The target is a death-on-curing family toxin of a type II toxin-antitoxin system from Negativicutes, possibly a single domain.

Target sequence: MNYITLAMALEKHEYIIQVSGGLHGIVPDNQQHLESLLLFVQDDVYYPSFIEKLAFLTYMITKDHIFIDGNKRTAIAIGAYFMAINDYDDLIPRYMAEMENYVVWAMENRINRDDLIEKIGFIILDVEETEEFTLRIINKISDN

Starting nanobody, numbered sequentially along the chain: EVQLVESGGGLVQAGGSLRLSCVASGIDVERSFMAWYRQPPGNERDWVATISPTIIAYADSVKGRFTVSRDNAKNTLYLQMNSLEPEDTATYYCWDWRNEIWGQGTLVTVSS

This is the structural model for those sequences.
Amino acid sequence: MNYITLAMALEKHEYIIQVSGGLHGIVPDNQQHLESLLLFVQDDVYYPSFIEKLAFLTYMITKDHIFIDGNKRTAIAIGAYFMAINDYDDLIPRYMAEMENYVVWAMENRINRDDLIEKIGFIILDVEETEEFTLRIINKISDN
Amino acid sequence: EVQLVESGGGLVQAGGSLRLSCVASGIDVERSFMAWYRQPPGNERDWVATISPTIIAYADSVKGRFTVSRDNAKNTLYLQMNSLEPEDTATYYCWDWRNEIWGQGTLVTVSS
Repeated sequence: MNYITLAMALEKHEYIIQVSGGLHGIVPDNQQHLESLLLFVQDDVYYPSFIEKLAFLTYMITKDHIFIDGNKRTAIAIGAYFMAINDYDDLIPRYMAEMENYVVWAMENRINRDDLIEKIGFIILDVEETEEFTLRIINKISDN
Repeated sequence: EVQLVESGGGLVQAGGSLRLSCVASGIDVERSFMAWYRQPPGNERDWVATISPTIIAYADSVKGRFTVSRDNAKNTLYLQMNSLEPEDTATYYCWDWRNEIWGQGTLVTVSS
């Protein structure tokens, strides 16, 4: 399994800011935090599957405000690149499209980590969501 | 079911030391990905340190002064804070990745 380096993650953030606008840079002390996340994701005992590793990166970069701006879009870009370097190229369009709302819902605390893992599972396995999952998510995002 | 309770905060003079505790219930601290954050008065919550079963990481601003550890028998996460500075004044929180929960926080005030 090939992993995202700090240099790759920073490059993806710069690209996202260049194409979509916003403030450049990383929040003070958060470069060490990002580096620790990129190292922790490599732990096969705690994260045994590609699905769990992708969900960890997508979720933590979104939630922890790693960058000054563009955290949601950057999390998705880093996740897509992680897929590209691990031979999941064909599934990247689905990941990018379907994560747009999920990173917002995670930021708003409407969904939790396990919901994101299960969703990413449907994407990576390239299968339809179960009715049970779909109804659960609808209830979570509808209940204000 | 899952709870995190921070304690050990207080008033300390610059250059002093404190040890914060985070007592966990409903999770196994030994096998958990957990972190310390702090929120200075009037500011956003900042990352301080992270611990997992195999790796520990620190923010540059605290590296060399703060140490994260755990006591598995007491199911407790610690933050040892040495050489404290007034800039370390904040409410300190522990956090658990698995359940996305925070403790109530413990206030640390460092006087000059």

All structures here are computed, and so is every verdict on whether binding rises, falls or holds; nothing is measured.

## Candidate 1

In the nanobody's CDR2, Thr50 rests on target Phe40, Thr54 hydrogen-bonds to target Asp43, and Ile55 lies against target Leu39 and Phe40. What do Thr50Val, Thr54Asn and Ile55Phe do together?

Result: Computed binding goes down, and no reliable pose emerges. Phenylalanine may crowd the target's helix, but the swaps cannot be separated. The starting design remains the baseline.

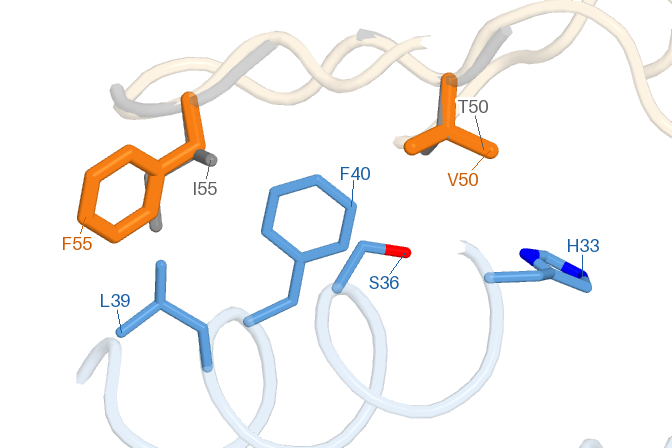
Ile55Phe and Thr50Val, overlaid on the earlier pose near target Leu39 and Phe40, with old side chains gray, new ones orange and target residues blue. Here and below, any dashes link polar atoms that lie close in one sampled model; a bond that most other predictions lack is treated as absent in the text.

## Candidate 2

CDR1's Phe33 touches target Phe40, Tyr46 and Phe56. How does Phe33Trp fare alongside Ile55Leu?

Result: This is expected to be a stronger binder and becomes the baseline. Trp33 meets target Ser36, Phe40 and Tyr46, while Leu55 keeps only Leu39. Binder Arg31, Tyr37 and Glu44 gain hydrogen bonds to target Tyr46, His33 and His65, respectively; binder Thr54 and Asp60 lose theirs. The nanobody appears to settle differently, and either swap could be responsible.

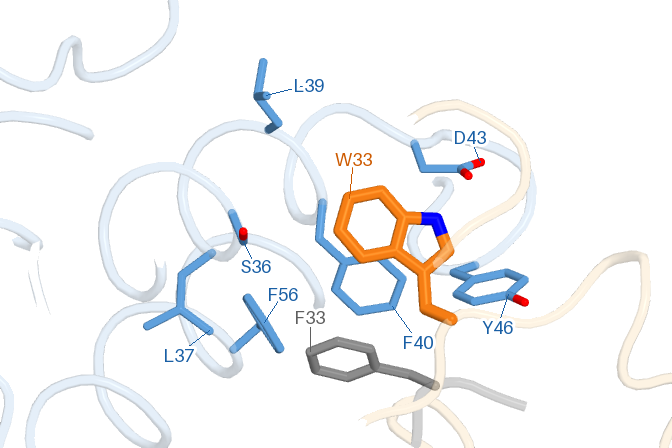
Phe33Trp beside target Ser36, Phe40 and Tyr46.

## Candidate 3

Binder Leu55 touches target Leu39, and CDR2's Ala59 touches target Asp29. CDR3's Arg98 lies against target Tyr46 and makes a backbone hydrogen bond with target Arg113. What follows from Leu55Ser, Ala59Ser and Arg98Val?

Result: The candidate ranks far lower, with no dependable placement on the target. Two nonpolar side chains turn polar and a long one shortens, any of which might contribute.

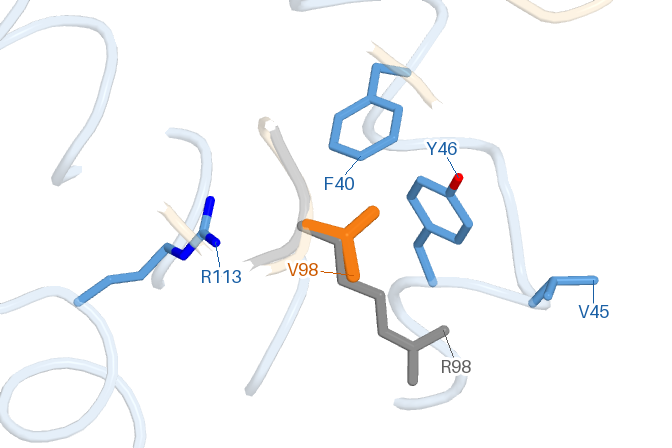
Arg98Val, overlaid on the earlier pose near target Tyr46 and Arg113.

## Candidate 4

CDR3's Trp97 reaches target His33, Ser36, Leu37, Phe40 and Phe56, and its backbone bonds to target Arg113. What happens with Trp97Ile?

Result: Computed binding falls sharply, leaving no trustworthy pose. Isoleucine is hydrophobic too, but probably too small to span the helical surface that tryptophan's rings cover.

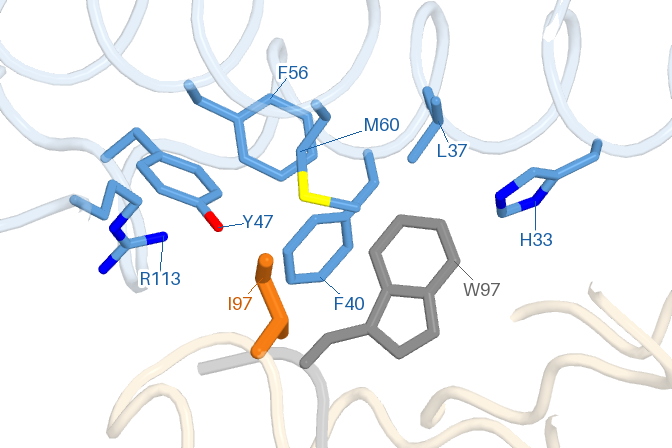
Trp97Ile among target His33, Leu37, Phe40 and Phe56.

## Candidate 5

Binder Arg98 contacts target Tyr46 and Arg113. What does Arg98Val do alone?

Result: By the model, this design is much less likely to bind, and its position on the target is uncertain. With these neighbors, valine may fail to replace arginine's contact with target Tyr46.

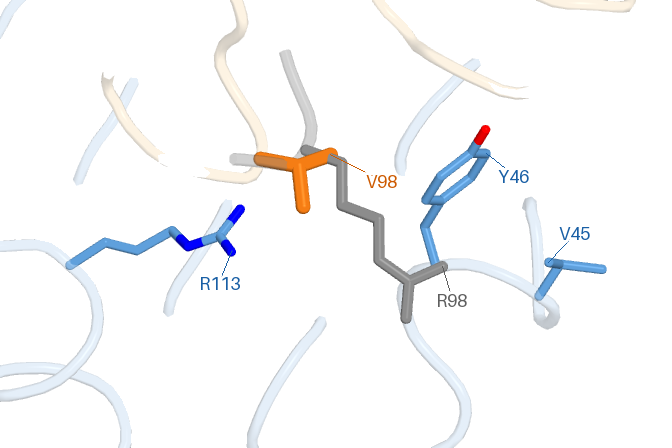
Arg98Val near target Val45, Tyr46 and Arg113.

## Candidate 6

Binder Trp33 sits against target Ser36, Phe40 and Tyr46, while CDR3's Trp95 has no consistent target contact. What if Arg98Val comes with Trp33Tyr and Trp95Asn?

Result: Computed binding goes up, and all three swaps enter the baseline. Tyr33 and Val98 both touch target Phe40 and Tyr46, and Val98's backbone bonds to target Tyr47 and Arg113. Asn95 still makes no lasting contact, and binder Trp97 trades target Phe56 for Met60. Since valine alone ranks far lower, its effect depends on context: smaller residues at 33 and 95 may let it settle against the aromatic patch.

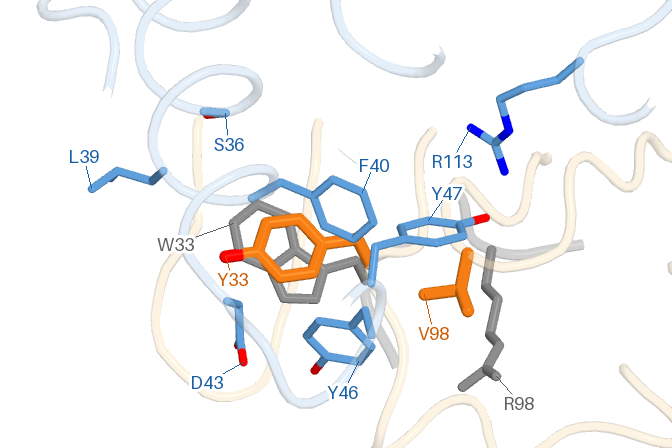
Trp33Tyr and Arg98Val around target Phe40, Tyr46 and Tyr47.

## Candidate 7

Binder Leu55 now only grazes target Ser36 and Leu39. How does Leu55Arg compare?

Result: A much weaker binder is expected. Arginine reaches target Leu39 and Phe40, but binder Ala57 and Tyr58 lose target Gln32. A long, charged side chain on this nonpolar patch plausibly displaces CDR2.

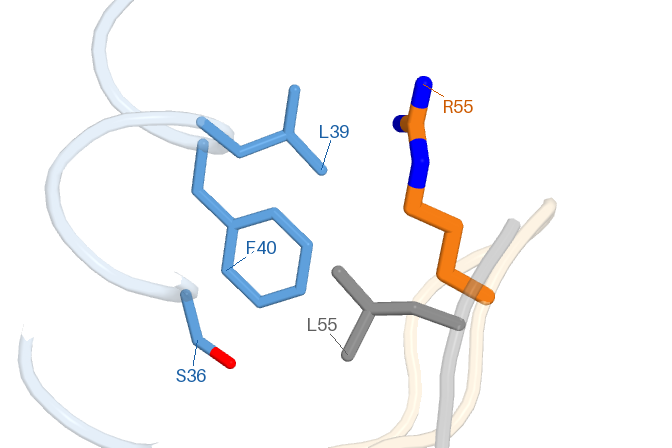
Leu55Arg beside target Ser36, Leu39 and Phe40.

## Candidate 8

Binder Tyr33 lies against target Phe40 and Tyr46. What is the effect of Tyr33Lys?

Result: It ranks far lower, and no convincing complex forms. Flexible, charged lysine is probably a poor substitute for a flat ring among aromatic neighbors.

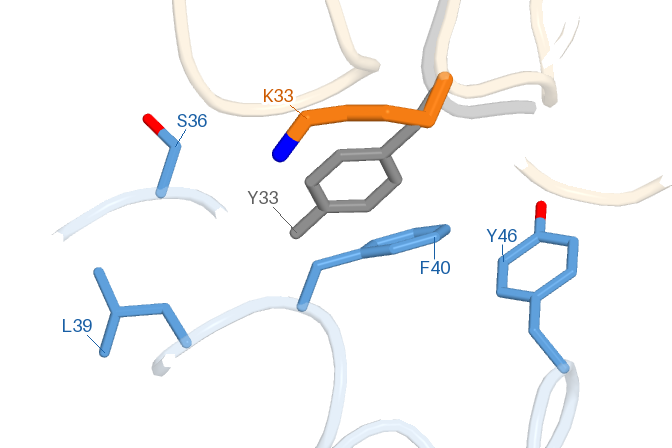
Tyr33Lys near target Phe40 and Tyr46.

## Candidate 9

Binder Tyr33 touches the same two rings, and Ala59 touches target Asp29. CDR3's Glu100 contacts target Arg113 and hydrogen-bonds to target Tyr59. What comes of Tyr33Ala, Ala59Arg and Glu100Leu?

Result: Computed binding drops steeply. Arg59 forms a salt bridge with target Asp29 and bonds to target Pro28's backbone, while Leu100 touches target Tyr59, Met60 and Arg113. However, Ala33 loses target Tyr46, binder Glu44 loses its bond to target His65, and binder Asp60 sits near the like-charged Asp29. These costs may outweigh the gains, though no single swap can be blamed.

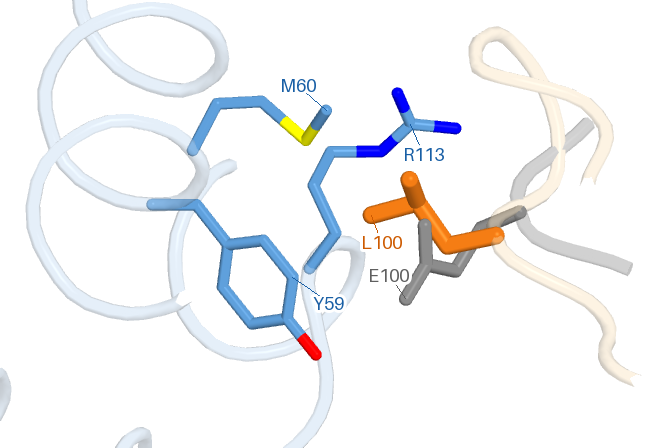
Glu100Leu beside target Tyr59, Met60 and Arg113.

## Candidate 10

CDR2's Pro53 just brushes target Tyr46, which binder Tyr33 also touches. How do Tyr33Phe and Pro53Gly fare?

Result: The model finds this design far less likely to bind and cannot place it reliably. Phenylalanine is accommodated in the starting design, so a loop loosened by glycine is a plausible cause, but the missing hydroxyl could also matter.

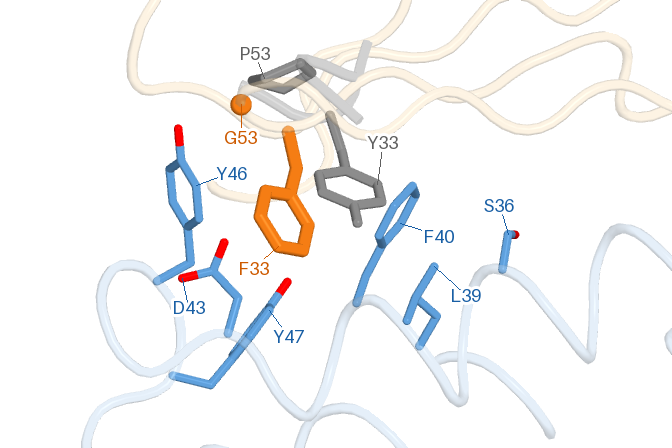
Tyr33Phe and Pro53Gly near target Phe40, Asp43 and Tyr46.

## Candidate 11

Binder Leu55 makes light contact with target Ser36 and Leu39. What does Leu55Phe change?

Result: The candidate ranks much lower. The ring engages both residues, and binder Tyr33 gains a hydrogen bond to target Asp43. Yet binder Trp97 loses target Met60, and Ala57 and Tyr58 again lose target Gln32. The shared loss with arginine suggests that bulk here shifts CDR2.

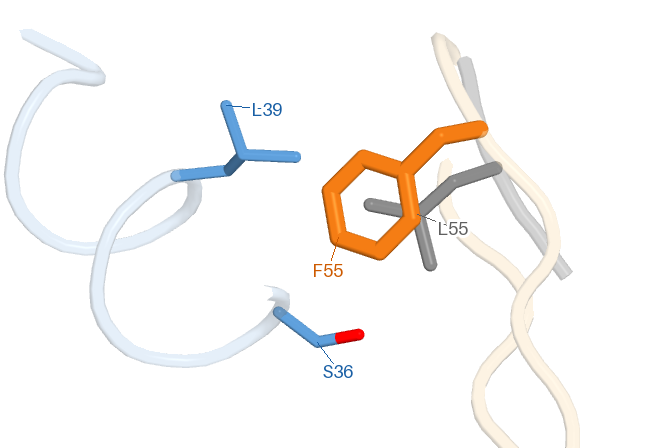
Leu55Phe against target Ser36 and Leu39.

## Candidate 12

Binder Trp97 covers target His33, Ser36, Leu37, Phe40 and Met60. What about Trp97Lys?

Result: This is expected to be a far weaker binder. Lysine makes a salt bridge with target Asp64 and keeps the Arg113 backbone bond, but of those five contacts only Met60 survives. An ion pair apparently cannot replace broad aromatic packing.

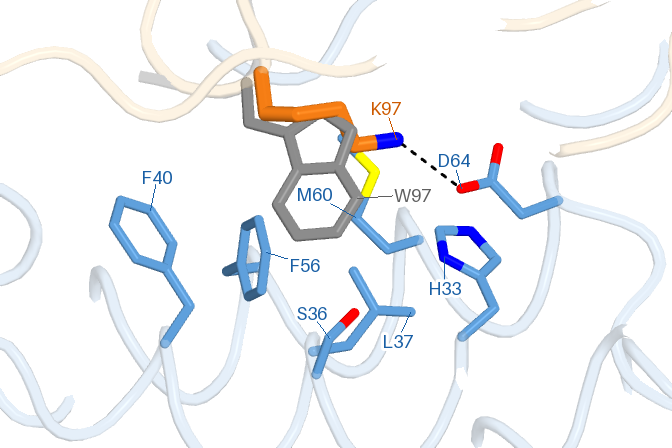
Trp97Lys among target Phe40, Met60 and Asp64.

## Candidate 13

In CDR2, Tyr58's backbone bonds to target Gln32, and Ala59 rests on target Asp29. What do Tyr58Thr and Ala59Tyr do?

Result: Computed binding goes far down, with no credible pose. Tyrosine may not fit against the target's loop, or losing the ring at 58 may unsettle CDR2.

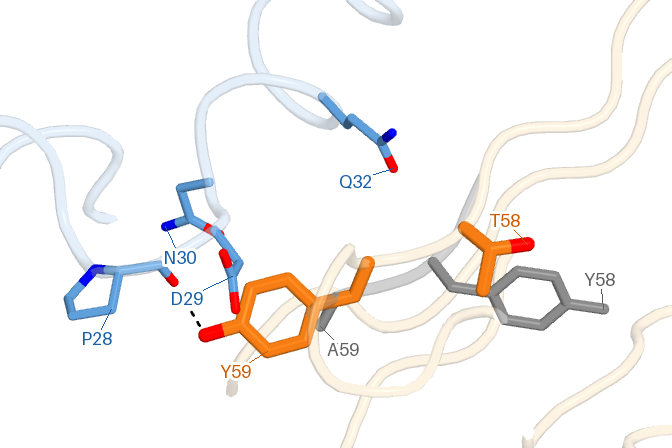
Ala59Tyr and Tyr58Thr near target Asp29 and Gln32.

## Candidate 14

Binder Ala59 meets target Asp29 with just a methyl group. How does Ala59Thr compare?

Result: It ranks far lower and lacks a reliable pose. Every larger residue tried here belongs to a much lower-ranked candidate, suggesting tight space, though only threonine is tested alone.

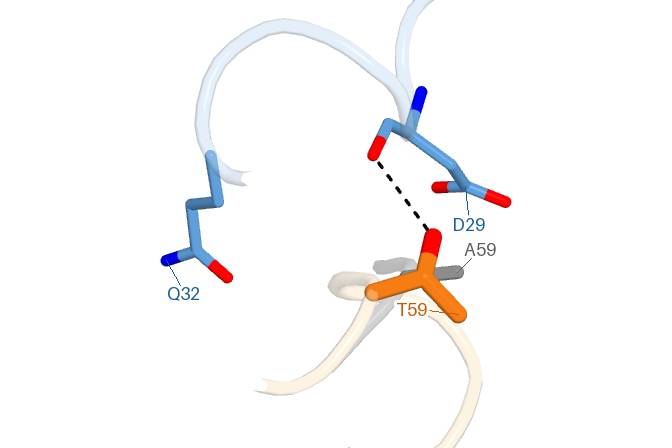
Ala59Thr beside target Asp29 and Gln32.

## Candidate 15

Binder Glu100 hydrogen-bonds to target Tyr59 and touches target Arg113. What follows from Glu100Asp?

Result: The design is more likely to bind, by the model, and becomes the baseline. Asp100 keeps only Arg113, and binder Val98 loses its backbone bond to that residue. A shorter acid may sit more comfortably beside the positive arginine, but the contacts do not explain the gain.

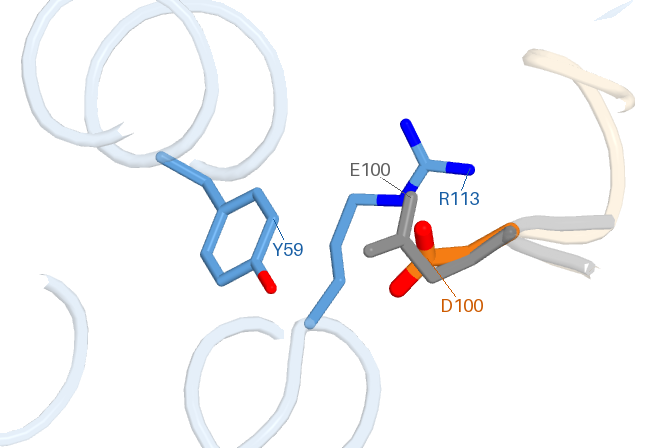
Glu100Asp near target Tyr59 and Arg113.

## Candidate 16

CDR2's Ile56 makes only glancing contact with target Gln32. What does Ile56Thr do?

Result: Computed binding rises, and the swap is kept. Thr56 is just as peripheral, so contacts offer no explanation; a polar side chain may simply suit this spot.

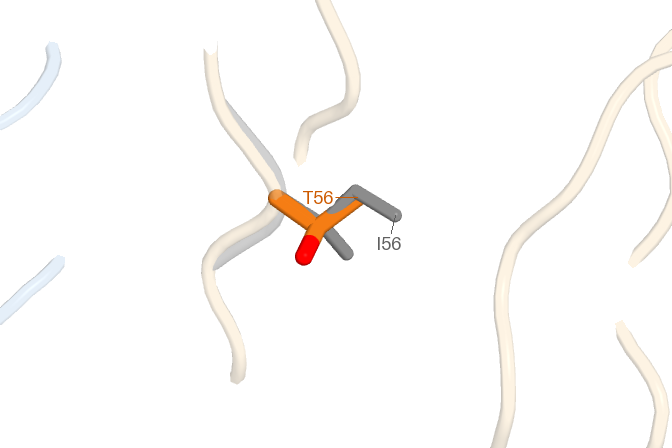
Ile56Thr, with no target residue close enough to draw.

## What the predictions favor

The best design is candidate 16: EVQLVESGGGLVQAGGSLRLSCVASGIDVERSYMAWYRQPPGNERDWVATISPTLTAYADSVKGRFTVSRDNAKNTLYLQMNSLEPEDTATYYCNDWVNDIWGQGTLVTVSS

It carries Phe33Tyr, Ile55Leu, Ile56Thr, Trp95Asn, Arg98Val and Glu100Asp. It ranks far higher than the start, and its interface is predicted with confidence.

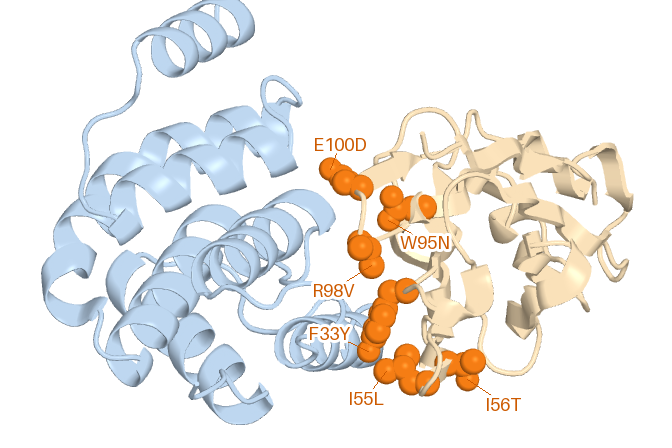
The final complex, with the target pale blue, the binder pale orange and side chains that differ from the start as orange spheres.

The predictions favor a large aromatic at binder position 97, where tryptophan spans target His33, Ser36, Leu37, Phe40, Phe56 and Met60. Target Phe40 and Tyr46 call for a ring at binder 33, with Val98 beside it when accompanied by Tyr33 and Asn95. They also favor a moderate aliphatic residue at 55 against target Leu39, threonine at 56, alanine at 59 against target Asp29, and a short acid at 100 beside target Arg113.

Around this core, binder residues 57 to 61 hold target Gln32 and Asp29. Framework Trp47 rests on target Gln32 and His33, while framework Tyr37 and Glu44 hydrogen-bond to target Asp64 and His65; these three binder positions are never varied.

The modelled outcomes argue against lysine at 33 or 97, a smaller side chain at 97, and added bulk at 55 or 59. They also discourage trading aromatic packing for a salt bridge.